# Case Study: A Three-Helix Minibinder on a Mixed-Charge Face of a YbjN Domain-Containing Protein

Target, a YbjN domain-containing protein from Sphingomonas (possibly one domain of it): MKMLVLAALASLSLAAQAEAQVRSSDPQSVARALKDAGYKSELTKDGEGDPIIRSVASGYKFTIFFLNCEAHRNCGDIQFYIGWTNKLSPERANVWNSKHRFARAYSDGQGEAALEYDVNFEDQAIPDALFRKDLELWDMLVGRFATFVDEKP
Starting binder, a minibinder of 82 residues: MESEFERVVSDFKARYDALVEEAEREGLGTPEEIAAARRAGERLKMAMYHHIWQVSDASDEEKEAALRELNEKAQRRLAALS

The structures and binding results below were all computed from models, none was measured, and each should be read as a prediction.

The site lay mostly on strands of the target, with a few loop residues at its edges. It offered acidic groups (Asp46, Glu48, Asp108, Glu112, Glu116), nonpolar and aromatic surface (Phe62, Phe65, Tyr81, Ile82, Trp84) and a basic patch (Arg54, Lys61). The binder met it chiefly with helix 2. There, binder Lys45 formed salt bridges with target Asp46 and Glu48, Met46 packed against Phe65, Leu67 and Tyr81, His50 sat over Phe62, Tyr81, Ile82 and Gly83, His51 lay against Gly83 and Trp84, and Trp53 covered Arg54 and Lys61. From helix 1, Arg15 paired with Asp108 and Glu112; from helix 3, Glu64 paired with Arg54. This starting design was the first current lead.

Trial 1. The mutations were methionine in place of Trp53, aspartate in place of Gln54 and glutamine in place of Asn71. The triple variant's predicted binding to the target fell far short of the current lead's, so the lead stayed. Trp53 had packed on target Arg54 and Lys61, Gln54 on Lys61, and Asn71 had only grazed Gly47. The variant could not be placed with confidence, so there were no new contacts to compare and no single mutation could be blamed.

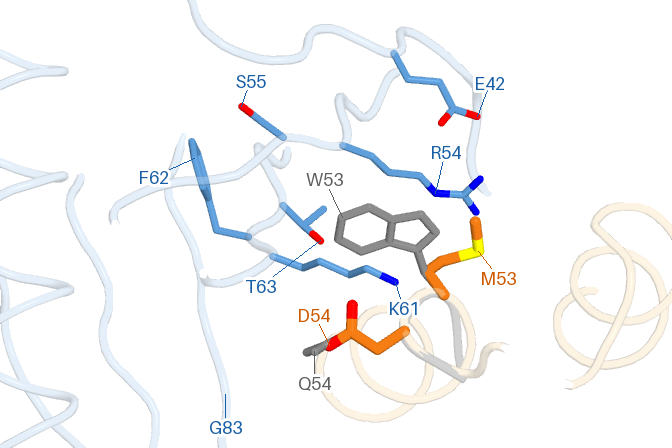
Methionine in place of Trp53 and aspartate in place of Gln54, laid onto the earlier design's pose, with old side chains gray, new ones orange and target residues, including Arg54, Lys61 and Phe62, blue. Each close-up shows one of several predicted models, with close polar atoms joined by dashes; the discussion ignores those that don't recur across predictions.

Trial 2. The mutation was tyrosine in place of Trp53. As far as binding the target went, it was predicted to be neutral, and it was not carried forward. Trp53 had packed on target Arg54 and Lys61; Tyr53 packed on Ile52 and Arg54 and hydrogen-bonded to Arg54. The smaller aromatic ring lost Lys61, and its new polar contact may have compensated.

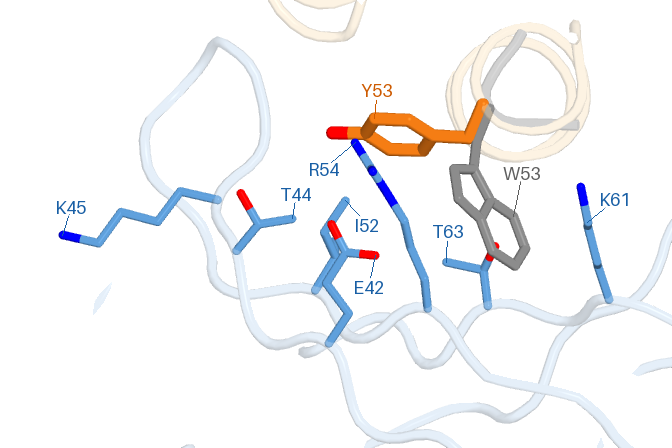
Tyrosine in place of Trp53, shown with target residues Ile52, Arg54 and Lys61.

Trial 3. The mutations were lysine in place of Met46, lysine in place of Ala47 and tyrosine in place of Trp53. In terms of binding the target, the trio presumably made the binder superior to the current lead, and all three were carried forward. Lys46 kept Met46's packing on target Phe65 and Tyr81, though not on Leu67, and added a hydrogen bond to Gln79 and a salt bridge with Glu116. Ala47 had only brushed Tyr81; Lys47 formed salt bridges with Asp108 and Glu112 and a hydrogen bond to Gln110. Tyr53 packed on Arg54 and Lys61 and hydrogen-bonded to the backbone of Ser55. Binder Lys45 lost its salt bridge with Asp46. The positive charges probably suited this acidic stretch, but the three mutations were not separated.

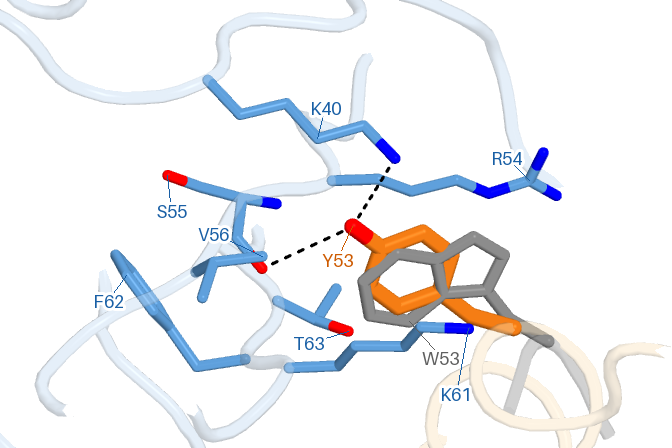
Tyrosine in place of Trp53, shown with target residues Arg54, Ser55, Lys61 and Phe62.

Trial 4. The mutation was phenylalanine in place of His51. Basically, it was predicted to push binding nowhere, and the current lead stayed. His51 had packed on target Trp84; Phe51 spread over Gly83, Trp84 and Thr85. Elsewhere, binder Tyr49 and Tyr53 lost hydrogen bonds to the backbones of Gly47 and Ser55, which may have offset the added nonpolar contact.

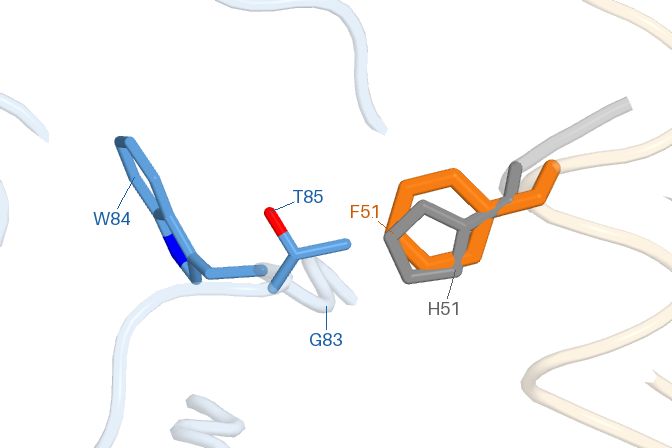
Phenylalanine in place of His51, shown with target residues Gly83, Trp84 and Thr85.

Trial 5. The mutation was histidine in place of Lys45. It was predicted to make binding weaker, and it was dropped. Lys45 had held a salt bridge with target Glu48, whereas His45 made only marginal contact with Asp46 and Glu48. Histidine is largely uncharged near neutral pH, so it was probably a poor partner for these acids.

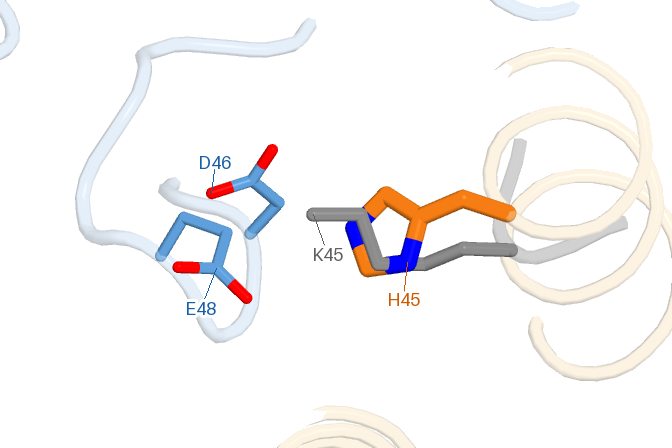
Histidine in place of Lys45, shown with target residues Asp46 and Glu48.

Trial 6. The mutation was methionine in place of His50. With this variant on the binder, predicted affinity decreased relative to the current lead, which stayed. His50 had packed on target Phe62, Tyr81, Ile82 and Gly83 and hydrogen-bonded to Thr63 and the backbone of Gly83. Met50 kept the packing except on Phe62, but lost both hydrogen bonds. Its nonpolar side chain probably left polar groups here unsatisfied.

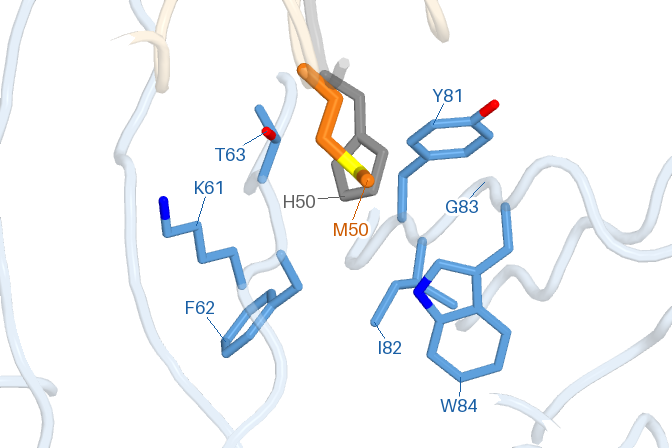
Methionine in place of His50, shown with target residues Phe62, Thr63, Tyr81 and Gly83.

Trial 7. The mutation was arginine in place of His50. The variant's predicted binding to the target fell far below the current lead's, and the mutation was dropped. The hydrogen bonds and packing of His50 were those described in trial 6. No reliable placement emerged for Arg50, so its contacts could not be read; a longer, charged side chain may simply have been hard to accommodate there.

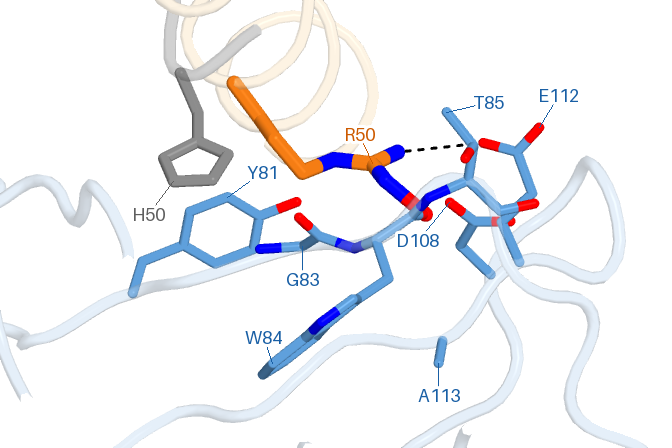
Arginine in place of His50, shown with target residues Tyr81, Gly83, Trp84 and Glu112.

Trial 8. The mutation was glutamate in place of Tyr53. As far as binding the target went, it was predicted to be detrimental, and the current lead stayed. Tyr53 had packed on target Arg54 and Lys61 and hydrogen-bonded to the backbone of Ser55. Glu53 packed on Ile52 and Arg54 and formed a salt bridge with Arg54, to which its own backbone also hydrogen-bonded. The matched charge probably did not repay the loss of tyrosine's broad, uncharged surface.

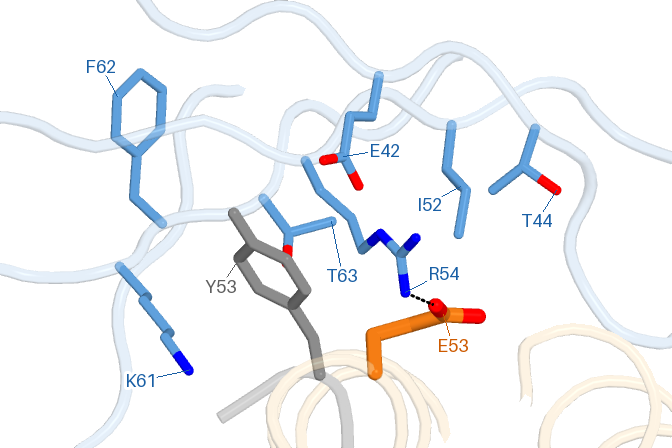
Glutamate in place of Tyr53, shown with target residues Ile52, Arg54, Lys61 and Phe62.

Trial 9. The mutations were threonine in place of Leu44, leucine in place of His50 and serine in place of Tyr53. In terms of binding the target, the trio presumably made the binder far inferior to the current lead, and none was kept. Leu44 had only skimmed target Gln110, while His50 and Tyr53 had both packed and hydrogen-bonded. The model gave no dependable pose. Leucine cannot hydrogen-bond through its side chain and serine offers little surface, so either may have contributed, but the trial could not tell them apart.

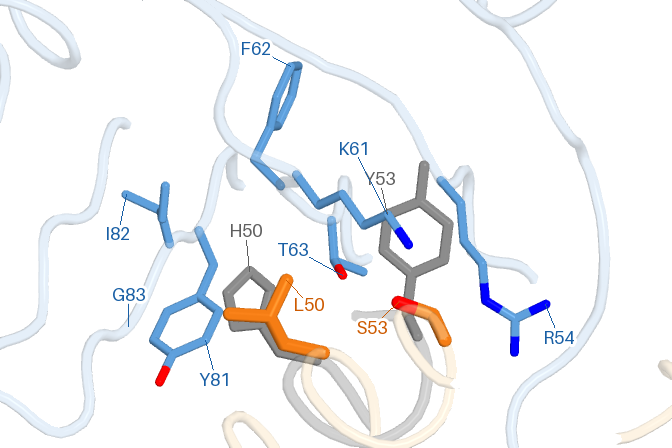
Leucine in place of His50 and serine in place of Tyr53, shown with target residues Arg54, Lys61, Thr63 and Tyr81.

Trial 10. The mutations were lysine in place of Arg15, glutamate in place of Val55 and glutamate in place of Asp60. Basically, the set was predicted to push binding nowhere, and the current lead stayed. Lys15 kept Arg15's packing on target Gln110 but lost its salt bridge with Glu112. Glu55, like Val55, barely met Lys61. Glu60 gained a salt bridge with Arg54, while remaining, as Asp60 had been, near the like-charged target Glu42. One salt bridge lost and one gained may have roughly cancelled.

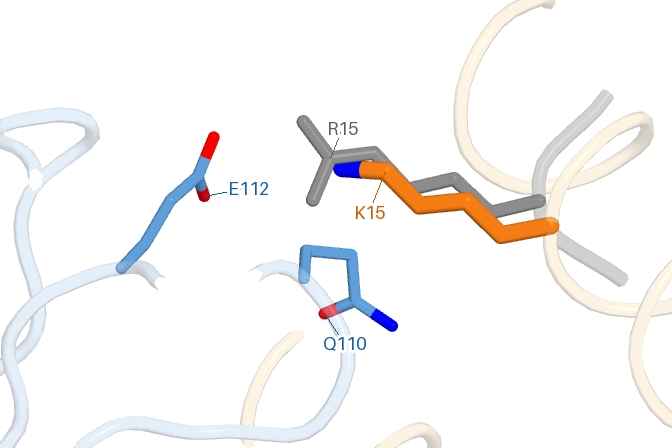
Lysine in place of Arg15, shown with target residues Gln110 and Glu112.

Trial 11. The mutation was arginine in place of Tyr53. It was predicted to make binding far weaker, and it was dropped. Tyr53 had rested on target Arg54 and Lys61. Arg53 had no trustworthy pose, but placing another positive charge beside those two basic residues would be expected to cause repulsion.

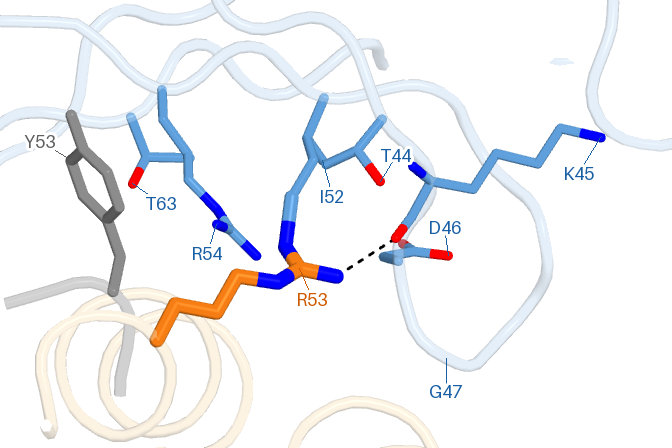
Arginine in place of Tyr53, shown with target residues Asp46, Ile52, Arg54 and Thr63.

Trial 12. The mutation was glutamine in place of Lys47. With this variant on the binder, predicted affinity decreased relative to the current lead, which stayed. Lys47 had formed salt bridges with target Asp108 and Glu112, packed on Asp108 and hydrogen-bonded to Gln110. The pose of the glutamine variant was too uncertain to compare. Glutamine carries no charge, so it could not have replaced the salt bridges.

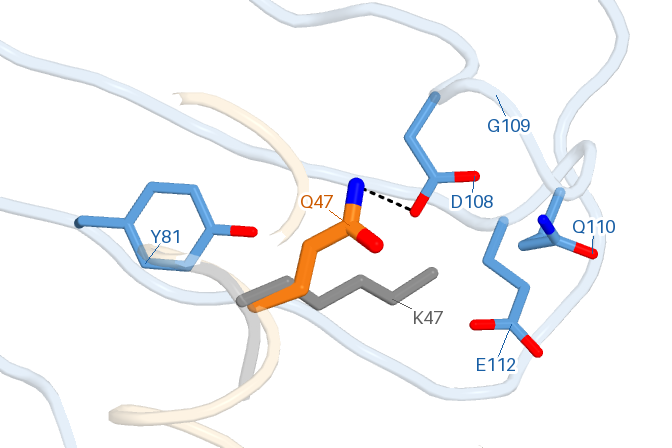
Glutamine in place of Lys47, shown with target residues Asp108, Gln110 and Glu112.

Trial 13. The mutation was methionine in place of Tyr53. The variant's predicted binding to the target paralleled the current lead's, and the mutation was not carried forward. Met53 packed on target Arg54, and its backbone hydrogen-bonded to the same residue, but contact with Lys61 and the hydrogen bond to the backbone of Ser55 were gone. Methionine's sizeable, uncharged side chain may have been enough to hold the position, though the contacts alone would have suggested a loss.

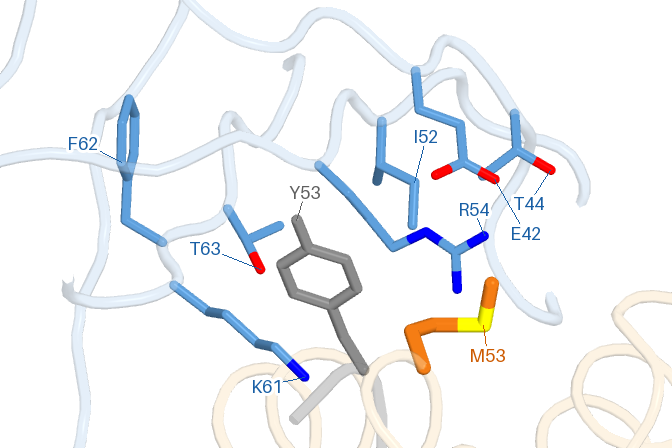
Methionine in place of Tyr53, shown with target residues Ile52, Arg54, Lys61 and Phe62.

Trial 14. The mutation was glutamine in place of His51. As far as binding the target went, it was predicted to be beneficial, and it was carried forward. His51 had packed on target Trp84; Gln51 gave that up for a hydrogen bond to the backbone of Gly83. A polar, uncharged side chain probably suited this exposed stretch of backbone.

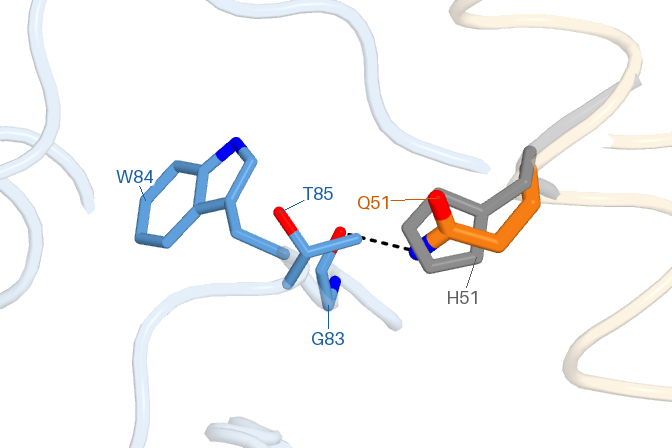
Glutamine in place of His51, shown with target residues Gly83, Trp84 and Thr85.

Trial 15. The mutation was threonine in place of Asn71. In terms of binding the target, it presumably made the binder inferior to the current lead, which stayed. Asn71 had lightly touched target Gly47, and Thr71 lightly touched Glu48, a change too small to explain the result. Elsewhere, binder Gln54 lost a hydrogen bond to the backbone of Gly83, and binder Glu42 came near the like-charged Glu48; these shifts may have mattered more.

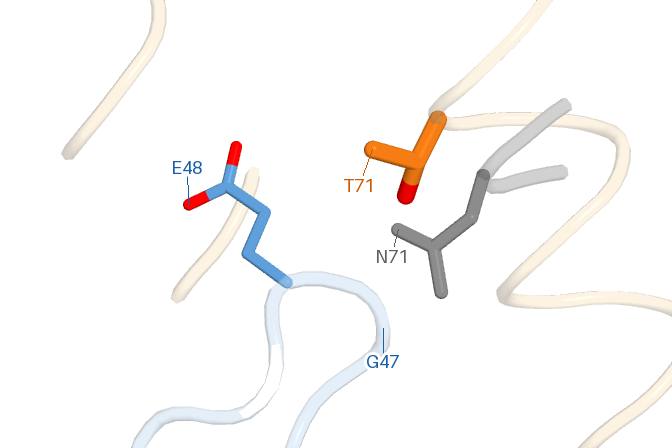
Threonine in place of Asn71, shown with target residues Gly47 and Glu48.

Trial 16. The mutations were methionine in place of Leu44, arginine in place of Lys45 and phenylalanine in place of Tyr53. Basically, the set was predicted to push binding downward, and none was kept. Met44, like Leu44, scarcely met target Gln110. Arg45 kept Lys45's salt bridge with Asp46 but lost the one with Glu48. Phe53 still packed on Arg54 and Lys61, but not on Phe62, and the hydrogen bond to the backbone of Ser55 disappeared. Phenylalanine lacks tyrosine's hydroxyl, a plausible part of the loss, but the mutations were not separated.

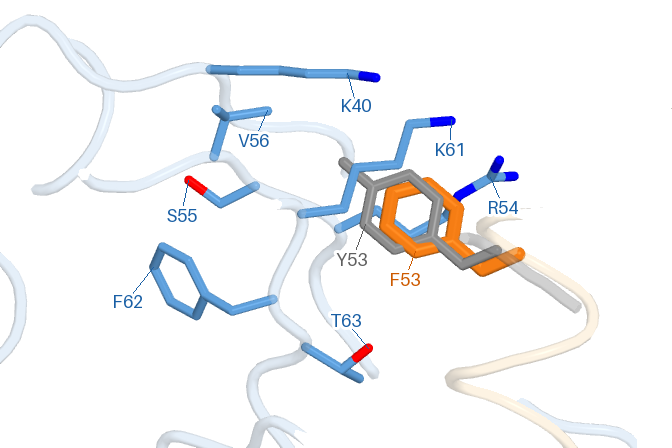
Phenylalanine in place of Tyr53, shown with target residues Arg54, Ser55, Lys61 and Phe62.

Trial 17. The mutations were asparagine in place of Lys47, arginine in place of Gln51 and aspartate in place of Glu64. Together they were predicted to make binding far weaker, and the current lead stayed. Asn47 hydrogen-bonded to target Tyr81 but lost Lys47's salt bridges with Asp108 and Glu112. Arg51 made only faint contact with Thr85 and Glu112, without Gln51's hydrogen bond to the backbone of Gly83. Asp64 lost Glu64's salt bridge with Arg54. The lost charge pairs probably hurt, though the share of each mutation is unknown.

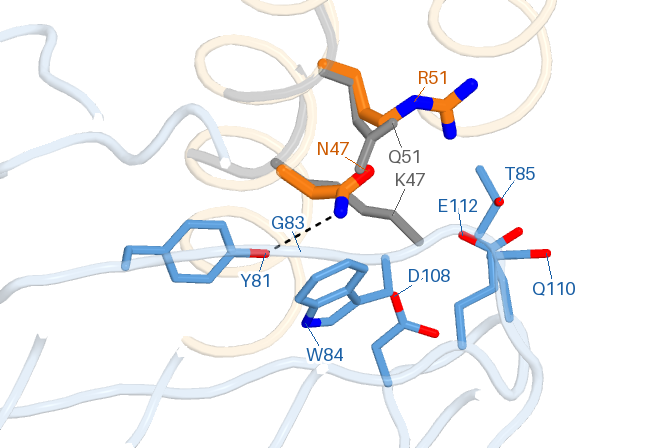
Asparagine in place of Lys47 and arginine in place of Gln51, shown with target residues Tyr81, Gly83, Asp108 and Glu112.

Trial 18. The mutation was tryptophan in place of Tyr53. With this variant on the binder, predicted affinity decreased relative to the current lead, which stayed. Tyr53 had packed on target Arg54, Lys61 and Phe62, hydrogen-bonded to the backbone of Ser55 and made a backbone hydrogen bond to Lys61. Trp53 packed only on Ile52 and Arg54, and binder Gln51 lost its hydrogen bond to the backbone of Gly83. The larger ring probably sat less well among the neighbors now present.

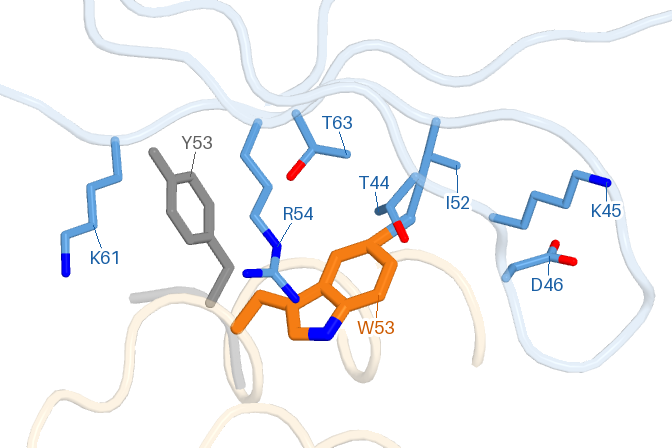
Tryptophan in place of Tyr53, shown with target residues Ile52, Arg54, Lys61 and Thr63.

Trial 19. The mutation was asparagine in place of His50. The variant's predicted binding to the target outperformed the current lead's, and the mutation was carried forward. Asn50 kept His50's hydrogen bonds to target Thr63 and the backbone of Gly83, added one to the backbone of Lys61, and still packed on Tyr81. It gave up packing on Phe62, Ile82 and Gly83. A compact polar side chain probably suited this spot, where hydrogen bonds seemed to count for more than nonpolar coverage.

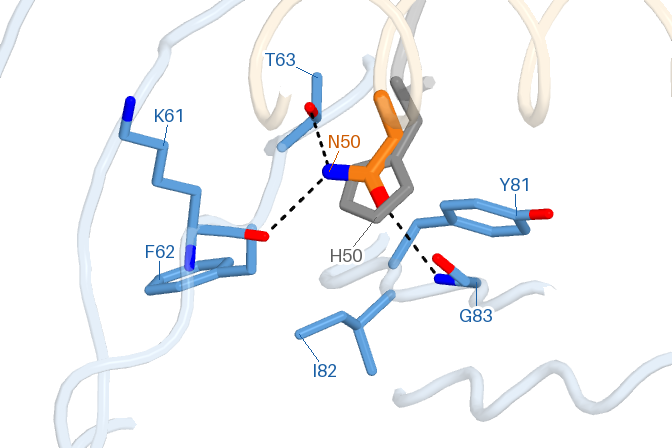
Asparagine in place of His50, shown with target residues Lys61, Phe62, Thr63, Tyr81 and Gly83.

The best design overall was the one that emerged from trial 19. It differed from the start by Lys46, Lys47, Asn50, Gln51 and Tyr53, and was predicted to bind far better than the starting design.

Final binder: MESEFERVVSDFKARYDALVEEAEREGLGTPEEIAAARRAGERLKKKMYNQIYQVSDASDEEKEAALRELNEKAQRRLAALS

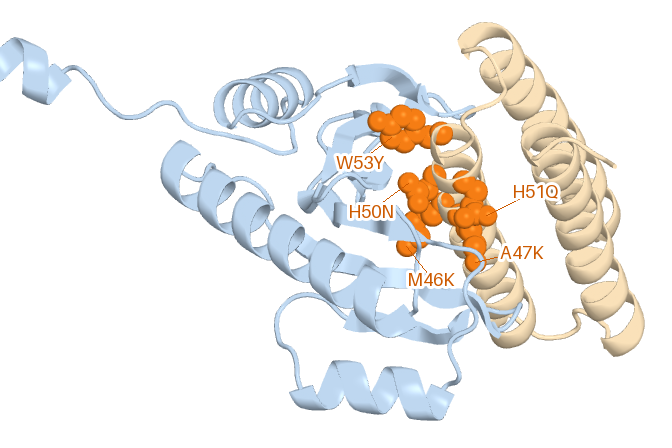
The whole final complex, with the target pale blue, the binder pale orange and the side chains that differ from the start shown as orange spheres.

What the predictions favor is a helix 2 that matches the target's charges and satisfies its exposed polar groups. Positions 45 and 47 carried the acidic side of the interface, and both favored lysine: at 45 to pair with target Asp46 and Glu48, at 47 with Asp108 and Glu112. Histidine at 45 and glutamine at 47 were each predicted to weaken binding. Lysine at 46 found Glu116 and Gln79, but it was tested only alongside other mutations, so its own worth is uncertain.

Positions 50 and 51 favored compact or flexible polar, uncharged side chains that hydrogen-bond to the target, asparagine at 50 and glutamine at 51. Methionine and especially arginine did poorly at 50, and phenylalanine at 51 gained nothing over histidine despite its wider packing.

Position 53, beside target Arg54 and Lys61, favored a sizeable, uncharged side chain. Tyrosine served best in the final setting. Methionine matched it in an earlier lead, and tryptophan matched it in the starting design but not later, so the choice depended on the neighbors. Glutamate was worse there and arginine far worse, so a positive charge at 53 is the clearest thing to avoid. Asn71 was also best left alone, for reasons the contacts do not make plain.